# Mutations in an antibody Fv modelled against a Streptosporangiales carrier domain

The target was a carrier domain-containing protein from Streptosporangiales.

Target sequence, possibly a single domain of the protein: MTAVPDPGPHADLRRWLIERVAVYLRRPPAEIDPTVKLRAYGLDSIHALSLCVDVEEAVGLLVEPTLAWDHPTIDDIAAHLADLLSGDRTGQGPADTD

Starting Fv sequence: VH: QVQLQESGPGLVKPSETLSLTCTVSGFDMADYGLHWVRQAPGKGLEWLGVILGDDLTIYNTPFTSRLTISVDTSKNQFSLKLSSVTAADTAVYYCARTNQRAFDHWGQGTLVTVSS VL: EIVLTQSPDFQSVTPKEKVTITCRASQSVSQSLHWYQQKPDQSPKLLIKHASTLESGIPSRFSGSGSGTDFTLTINSLEAEDAATYYCQQTLLVPRTFGQGTKLEIK

All structures and effects on binding described here came from computation rather than experiment.

## H:Y32P

The mutant H:Y32P was a poorer predicted binder than the starting Fv, which remained the baseline (H: and L: mark the heavy and light chains, each numbered sequentially; target residues have no prefix). H:Y32, in CDR-H1, had only grazed W69 of the target. With proline there, the complex could not be modelled with confidence. Proline restricts the backbone and lacks an amide hydrogen, so it may have distorted the loop.

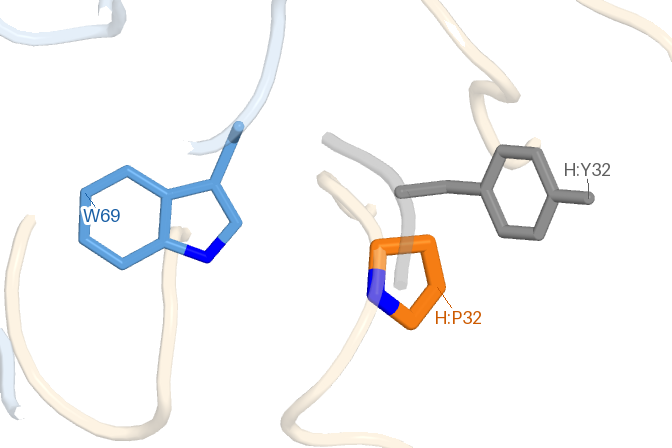
H:Y32P beside target W69, with the old side chain in gray, the new one in orange and the target in blue. Throughout, dashed lines are the polar contacts of just the one model drawn; some don't hold up in repeat predictions, and the text doesn't count them.

## H:Q100P

The predicted effect of H:Q100P, in CDR-H3, was strongly positive, and this mutant became the baseline. The glutamine had made only glancing contact with D70, P72 and D76, whereas the proline packed against D70 and P72. The Fv also shifted on the target, and the backbone of H:A30 gained a hydrogen bond to R39. A compact, rigid ring probably fitted this surface better than a flexible polar side chain, although some of the gain may have come from the repositioning.

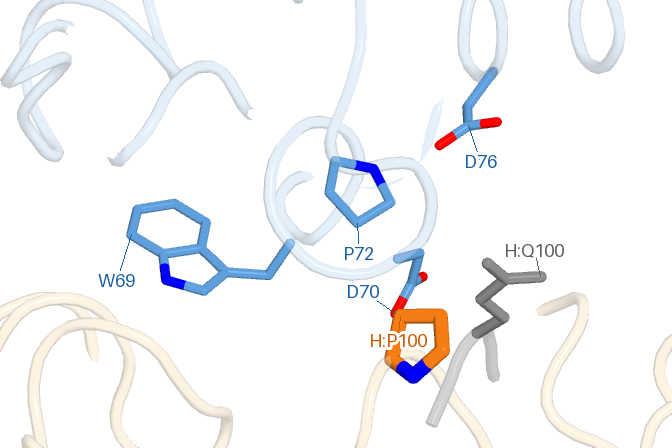
H:Q100P with target residues W69, D70, P72 and D76.

## H:R101G

H:R101G was predicted to bind far worse and was not kept. The CDR-H3 arginine had rested against D70 and H71, forming hydrogen bonds to the backbone of D70 and to H71. The glycine mutant had no reliable placement on the target. Losing the side chain presumably removed both the packing surface and the hydrogen-bond donors, along with a positive charge suited to the acidic D70.

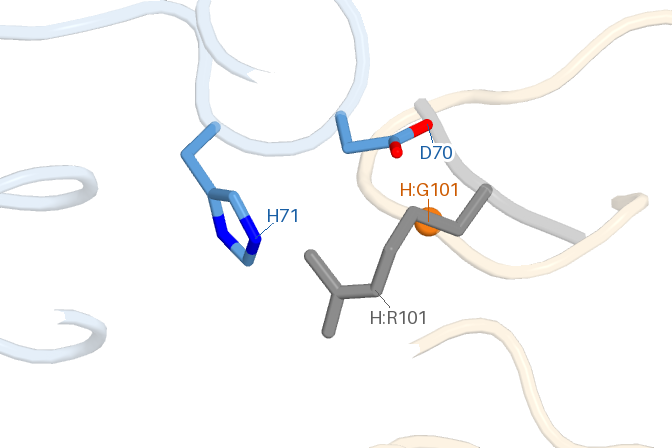
The site of H:R101G, shown with target D70 and H71.

## H:G33F/H:G53M

By the model, the double mutant H:G33F/H:G53M was much less likely to bind, and the baseline stood. The two glycines, in CDR-H1 and CDR-H2 respectively, had each lain in marginal contact with W69. No convincing arrangement of the complex emerged once they were replaced. The bulky side chains may have crowded the space occupied by the tryptophan, but this mutant could not show how much each contributed.

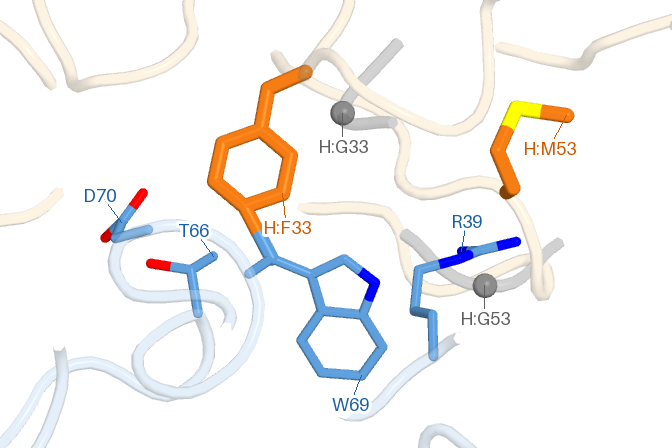
H:G33F/H:G53M with R39, T66, W69 and D70 of the target.

## H:Y32W

H:Y32W was predicted to be severely damaging, so the tyrosine stayed. The tryptophan brushed W69, as the tyrosine had, and also came just within reach of K37. These faint contacts did not explain so large a penalty. Since proline had also fared poorly here, tyrosine may have supported the shape of CDR-H1 in a way that neither replacement could.

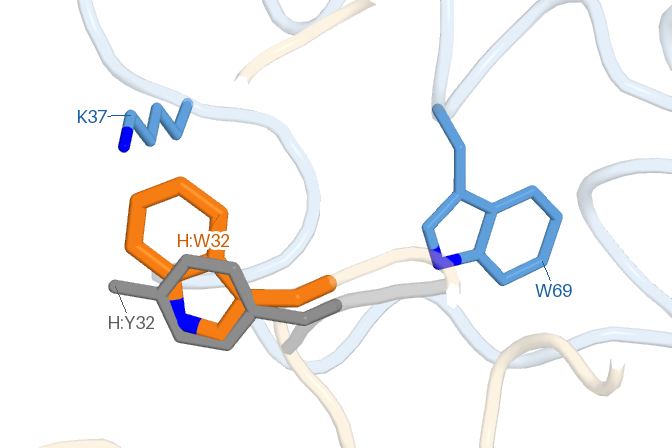
H:Y32W alongside target K37 and W69.

## L:L93R/L:V94N

The CDR-L3 mutant L:L93R/L:V94N was a better predicted binder, and both mutations were carried forward. The original leucine and valine had both packed against E64, in a target loop, and L:V94 had also hydrogen-bonded to it through the backbone. Those contacts persisted. In addition, L:R93 formed a salt bridge with E64 and a hydrogen bond to the backbone of target L62, while L:N94 made hydrogen bonds to E64 and T66. Nearby, L:R96 lost its own hydrogen bond to T66.

A positive charge and an amide plausibly complemented the glutamate better than two hydrocarbon side chains. Because the mutations arrived together, the benefit could be assigned only to the pair.

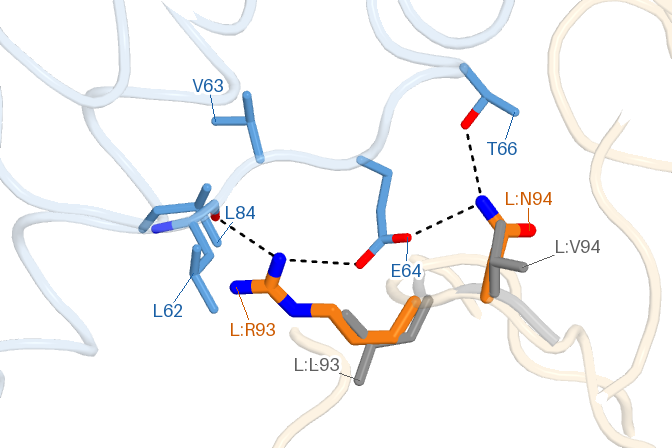
L:L93R/L:V94N with target residues L62, V63, E64, T66 and L84.

## L:N94L

L:N94L was predicted to be tolerated but brought no advantage, and the baseline retained asparagine. Leucine preserved the backbone hydrogen bond to E64 and gave up the side-chain bonds to E64 and T66, instead lying against E64, P65 and T66. L:R96 recovered its hydrogen bond to T66, while L:R93 ceased to pack against E64. The gains and losses appeared to cancel, suggesting that this position could serve through either polar or nonpolar contact.

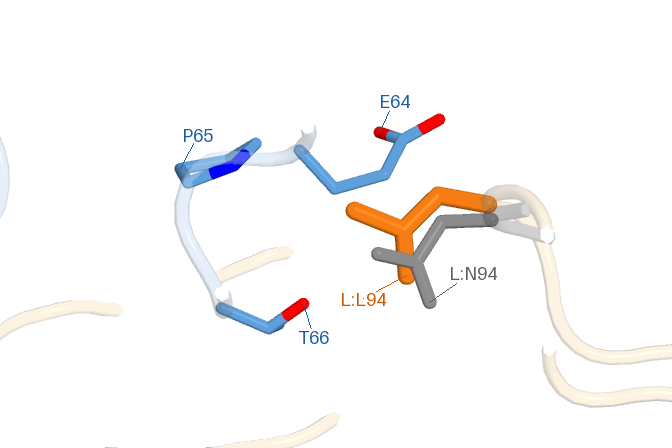
L:N94L next to E64, P65 and T66 of the target.

## L:L92S

The CDR-L3 mutation L:L92S gave a much poorer predicted binder and was discarded. The leucine had lightly touched E64 and H80, and the serine kept only a slight contact with E64. That small difference did not account for the outcome. One possibility was that the hydrophobic bulk of leucine helped to hold the loop, and hence L:R93 and L:N94, in position.

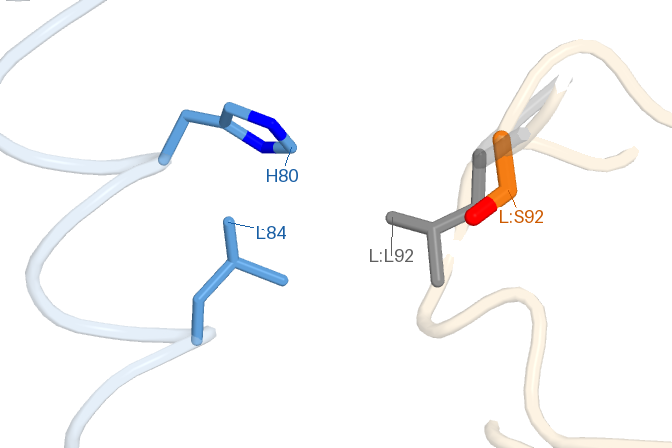
L:L92S shown with target H80 and L84.

## H:D31G

For H:D31G the predicted effect was negative, leaving the baseline unchanged. The CDR-H1 aspartate had formed a salt bridge with R39, on a target helix, whereas glycine merely skimmed W69. Loss of the charge pair was the simplest explanation, though a more flexible backbone may have added to the cost.

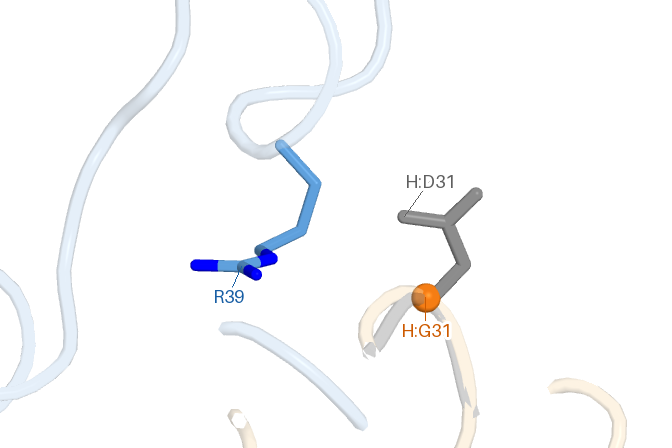
H:D31G and target residue R39.

## H:G53V

With H:G53V, the Fv was predicted to bind much worse, and glycine was retained. The glycine had just reached W69, but valine made no consistent contact with the target. Neighbouring contacts in CDR-H2 were rearranged: H:L52 no longer packed against T66, and H:D55 lost its hydrogen bond to S45. H:D54 instead settled against S45 and hydrogen-bonded to both its side chain and its backbone. In the light chain, L:R93 lost its packing on E64.

These scattered changes suggested that the loop could not accommodate a branched side chain without moving. A need for glycine here would also fit the result for H:G33F/H:G53M.

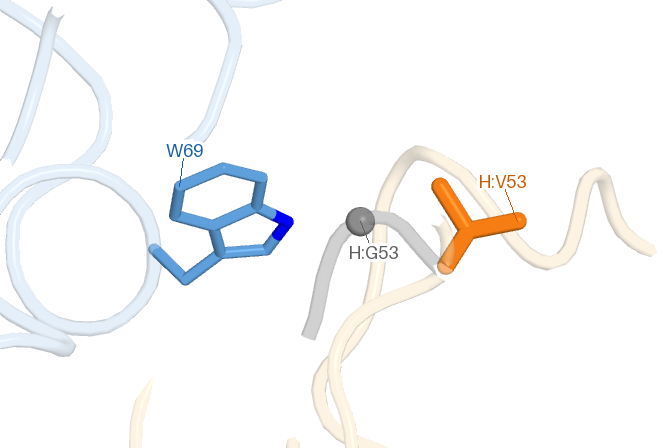
Close-up of H:G53V with target W69.

## H:P100G

H:P100G had a strongly negative predicted effect and was not adopted. The close fit of proline against D70 and P72 gave way to slight contacts with W69 and D70, and the adjacent H:R101 lost its hydrogen bond to the D70 backbone. Proline had now outperformed both a longer and a smaller residue, which suggested that its ring supplied packing and also steadied CDR-H3 for the arginine.

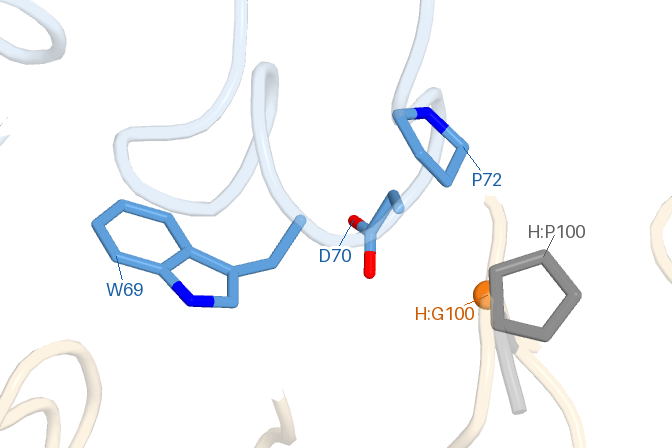
H:P100G with W69, D70 and P72 of the target.

## L:S30Y

Predicted binding was essentially unchanged by L:S30Y, so the baseline kept serine. This CDR-L1 residue had hydrogen-bonded to D83, and the tyrosine instead lay across D83, L84 and G87 of the target. The broader contact of the ring may have roughly repaid the lost hydrogen bond.

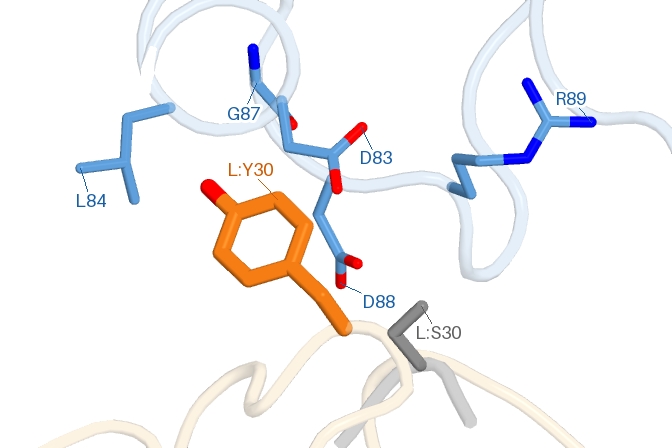
L:S30Y with target residues D83, L84, G87, D88 and R89.

## L:T91S

L:T91S, in CDR-L3, was predicted to be advantageous and entered the baseline. Threonine and serine both made only marginal contact with D70, so the contacts offered no explanation. Removing a methyl group while keeping the hydroxyl might have eased packing within the Fv.

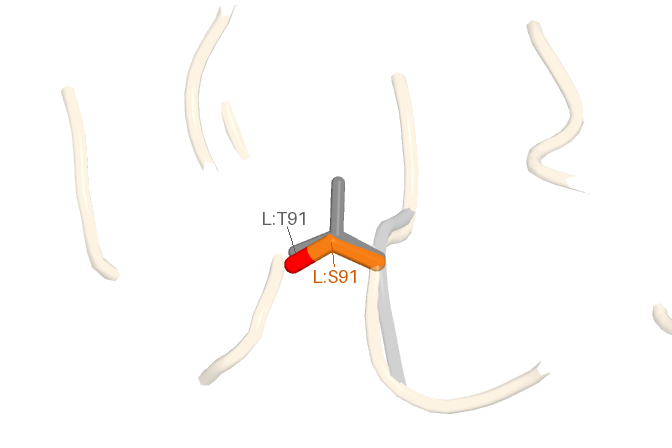
Close-up of L:T91S, with no target residue near enough to be drawn.

## H:D55Q

The model rated H:D55Q less likely to bind than the new baseline, and the mutation was dropped. The CDR-H2 aspartate had made a hydrogen bond to S45, a helix residue that the glutamine scarcely reached. Although glutamine can also form hydrogen bonds, the shorter, charged aspartate was probably the better-placed and stronger acceptor.

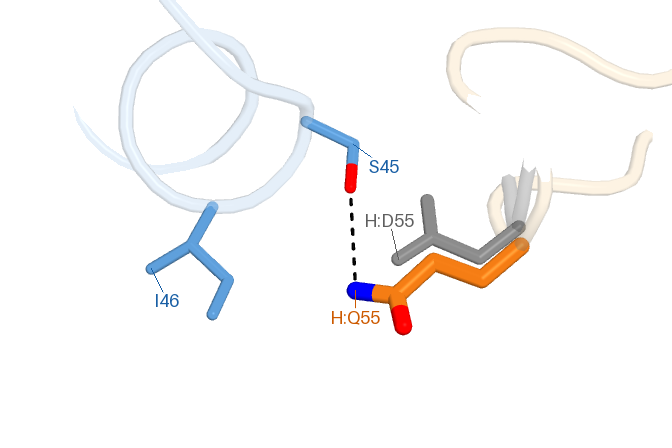
H:D55Q beside target S45 and I46.

## H:R101N

H:R101N was a poorer predicted binder, and arginine remained. Asparagine still packed against D70, but it lost the hydrogen bond to that residue's backbone and both its packing and its hydrogen bond with H71. The penalty was milder than that of glycine on an earlier baseline, consistent with some contact surviving. Polarity alone seemed insufficient without the reach and guanidinium group of arginine.

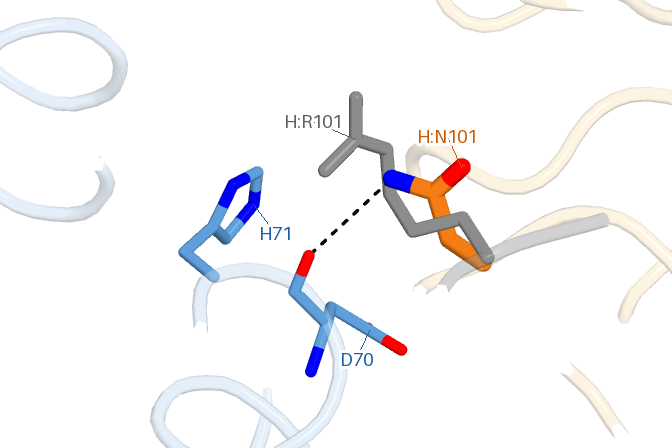
H:R101N with D70 and H71 of the target.

## H:P100G

Applied to the baseline containing L:T91S, H:P100G was again predicted to be damaging, though less severely, and proline was kept. Glycine only brushed W69, D70 and P72, where proline had fitted against the latter two. This time H:R101 lost its hydrogen bonds to both the D70 backbone and H71, supporting the inference that proline helped to orient its neighbour.

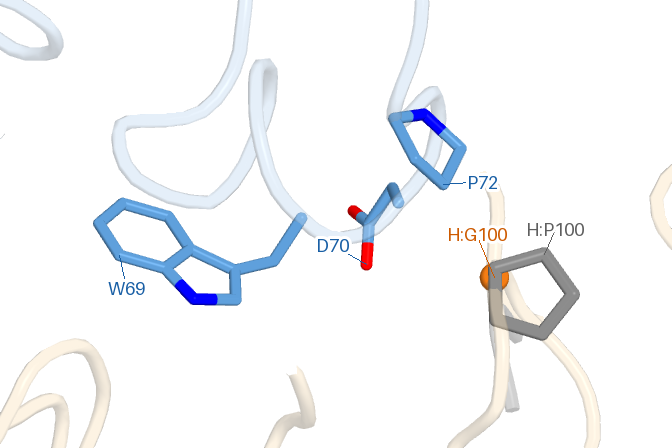
The H:P100G site with target residues W69, D70 and P72.

## The final Fv and the preferences of the target

The best design combined H:Q100P with L:T91S/L:L93R/L:V94N. It was a far better predicted binder than the starting Fv, and its interface was modelled with confidence.

Final Fv sequence: VH: QVQLQESGPGLVKPSETLSLTCTVSGFDMADYGLHWVRQAPGKGLEWLGVILGDDLTIYNTPFTSRLTISVDTSKNQFSLKLSSVTAADTAVYYCARTNPRAFDHWGQGTLVTVSS VL: EIVLTQSPDFQSVTPKEKVTITCRASQSVSQSLHWYQQKPDQSPKLLIKHASTLESGIPSRFSGSGSGTDFTLTINSLEAEDAATYYCQQSLRNPRTFGQGTKLEIK

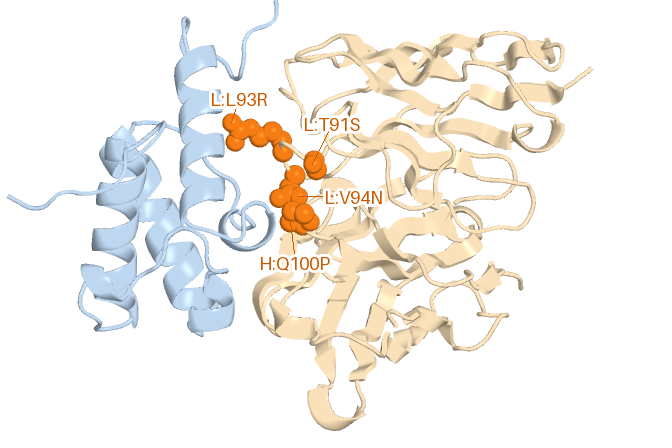
The whole final complex, with the target in pale blue, the Fv in pale orange and the side chains that differ from the start as orange spheres.

The predictions favored a binder that engaged the target from L62 to P72 with both CDR3 loops. In CDR-H3, this meant a rigid proline at H:100 against D70 and P72, followed by a long, hydrogen-bonding arginine at H:101 for D70 and H71. In CDR-L3, the arginines L:R93 and L:R96 paired with E64 and D70, although neither was tested alone. Position L:94 held E64 through a backbone hydrogen bond and accepted asparagine or leucine, while L:30 in CDR-L1 took serine or tyrosine about equally well.

Around this core, the model preferred aspartates at H:31 and H:55 as partners for R39 and S45. The backbone of H:A30 bonded to R39 and W69, and three unvaried hydrophobic residues supplied packing: H:L52 on T66 and W69, H:L56 on S45 and L49, and H:I58 on P65. The predictions disfavored shortening H:R101, loosening the backbone at H:100, replacing either aspartate or adding bulk at H:G53 near W69. They also favored keeping tyrosine at H:32 and leucine at L:92, with serine at L:91, even though these residues made little direct contact with the target.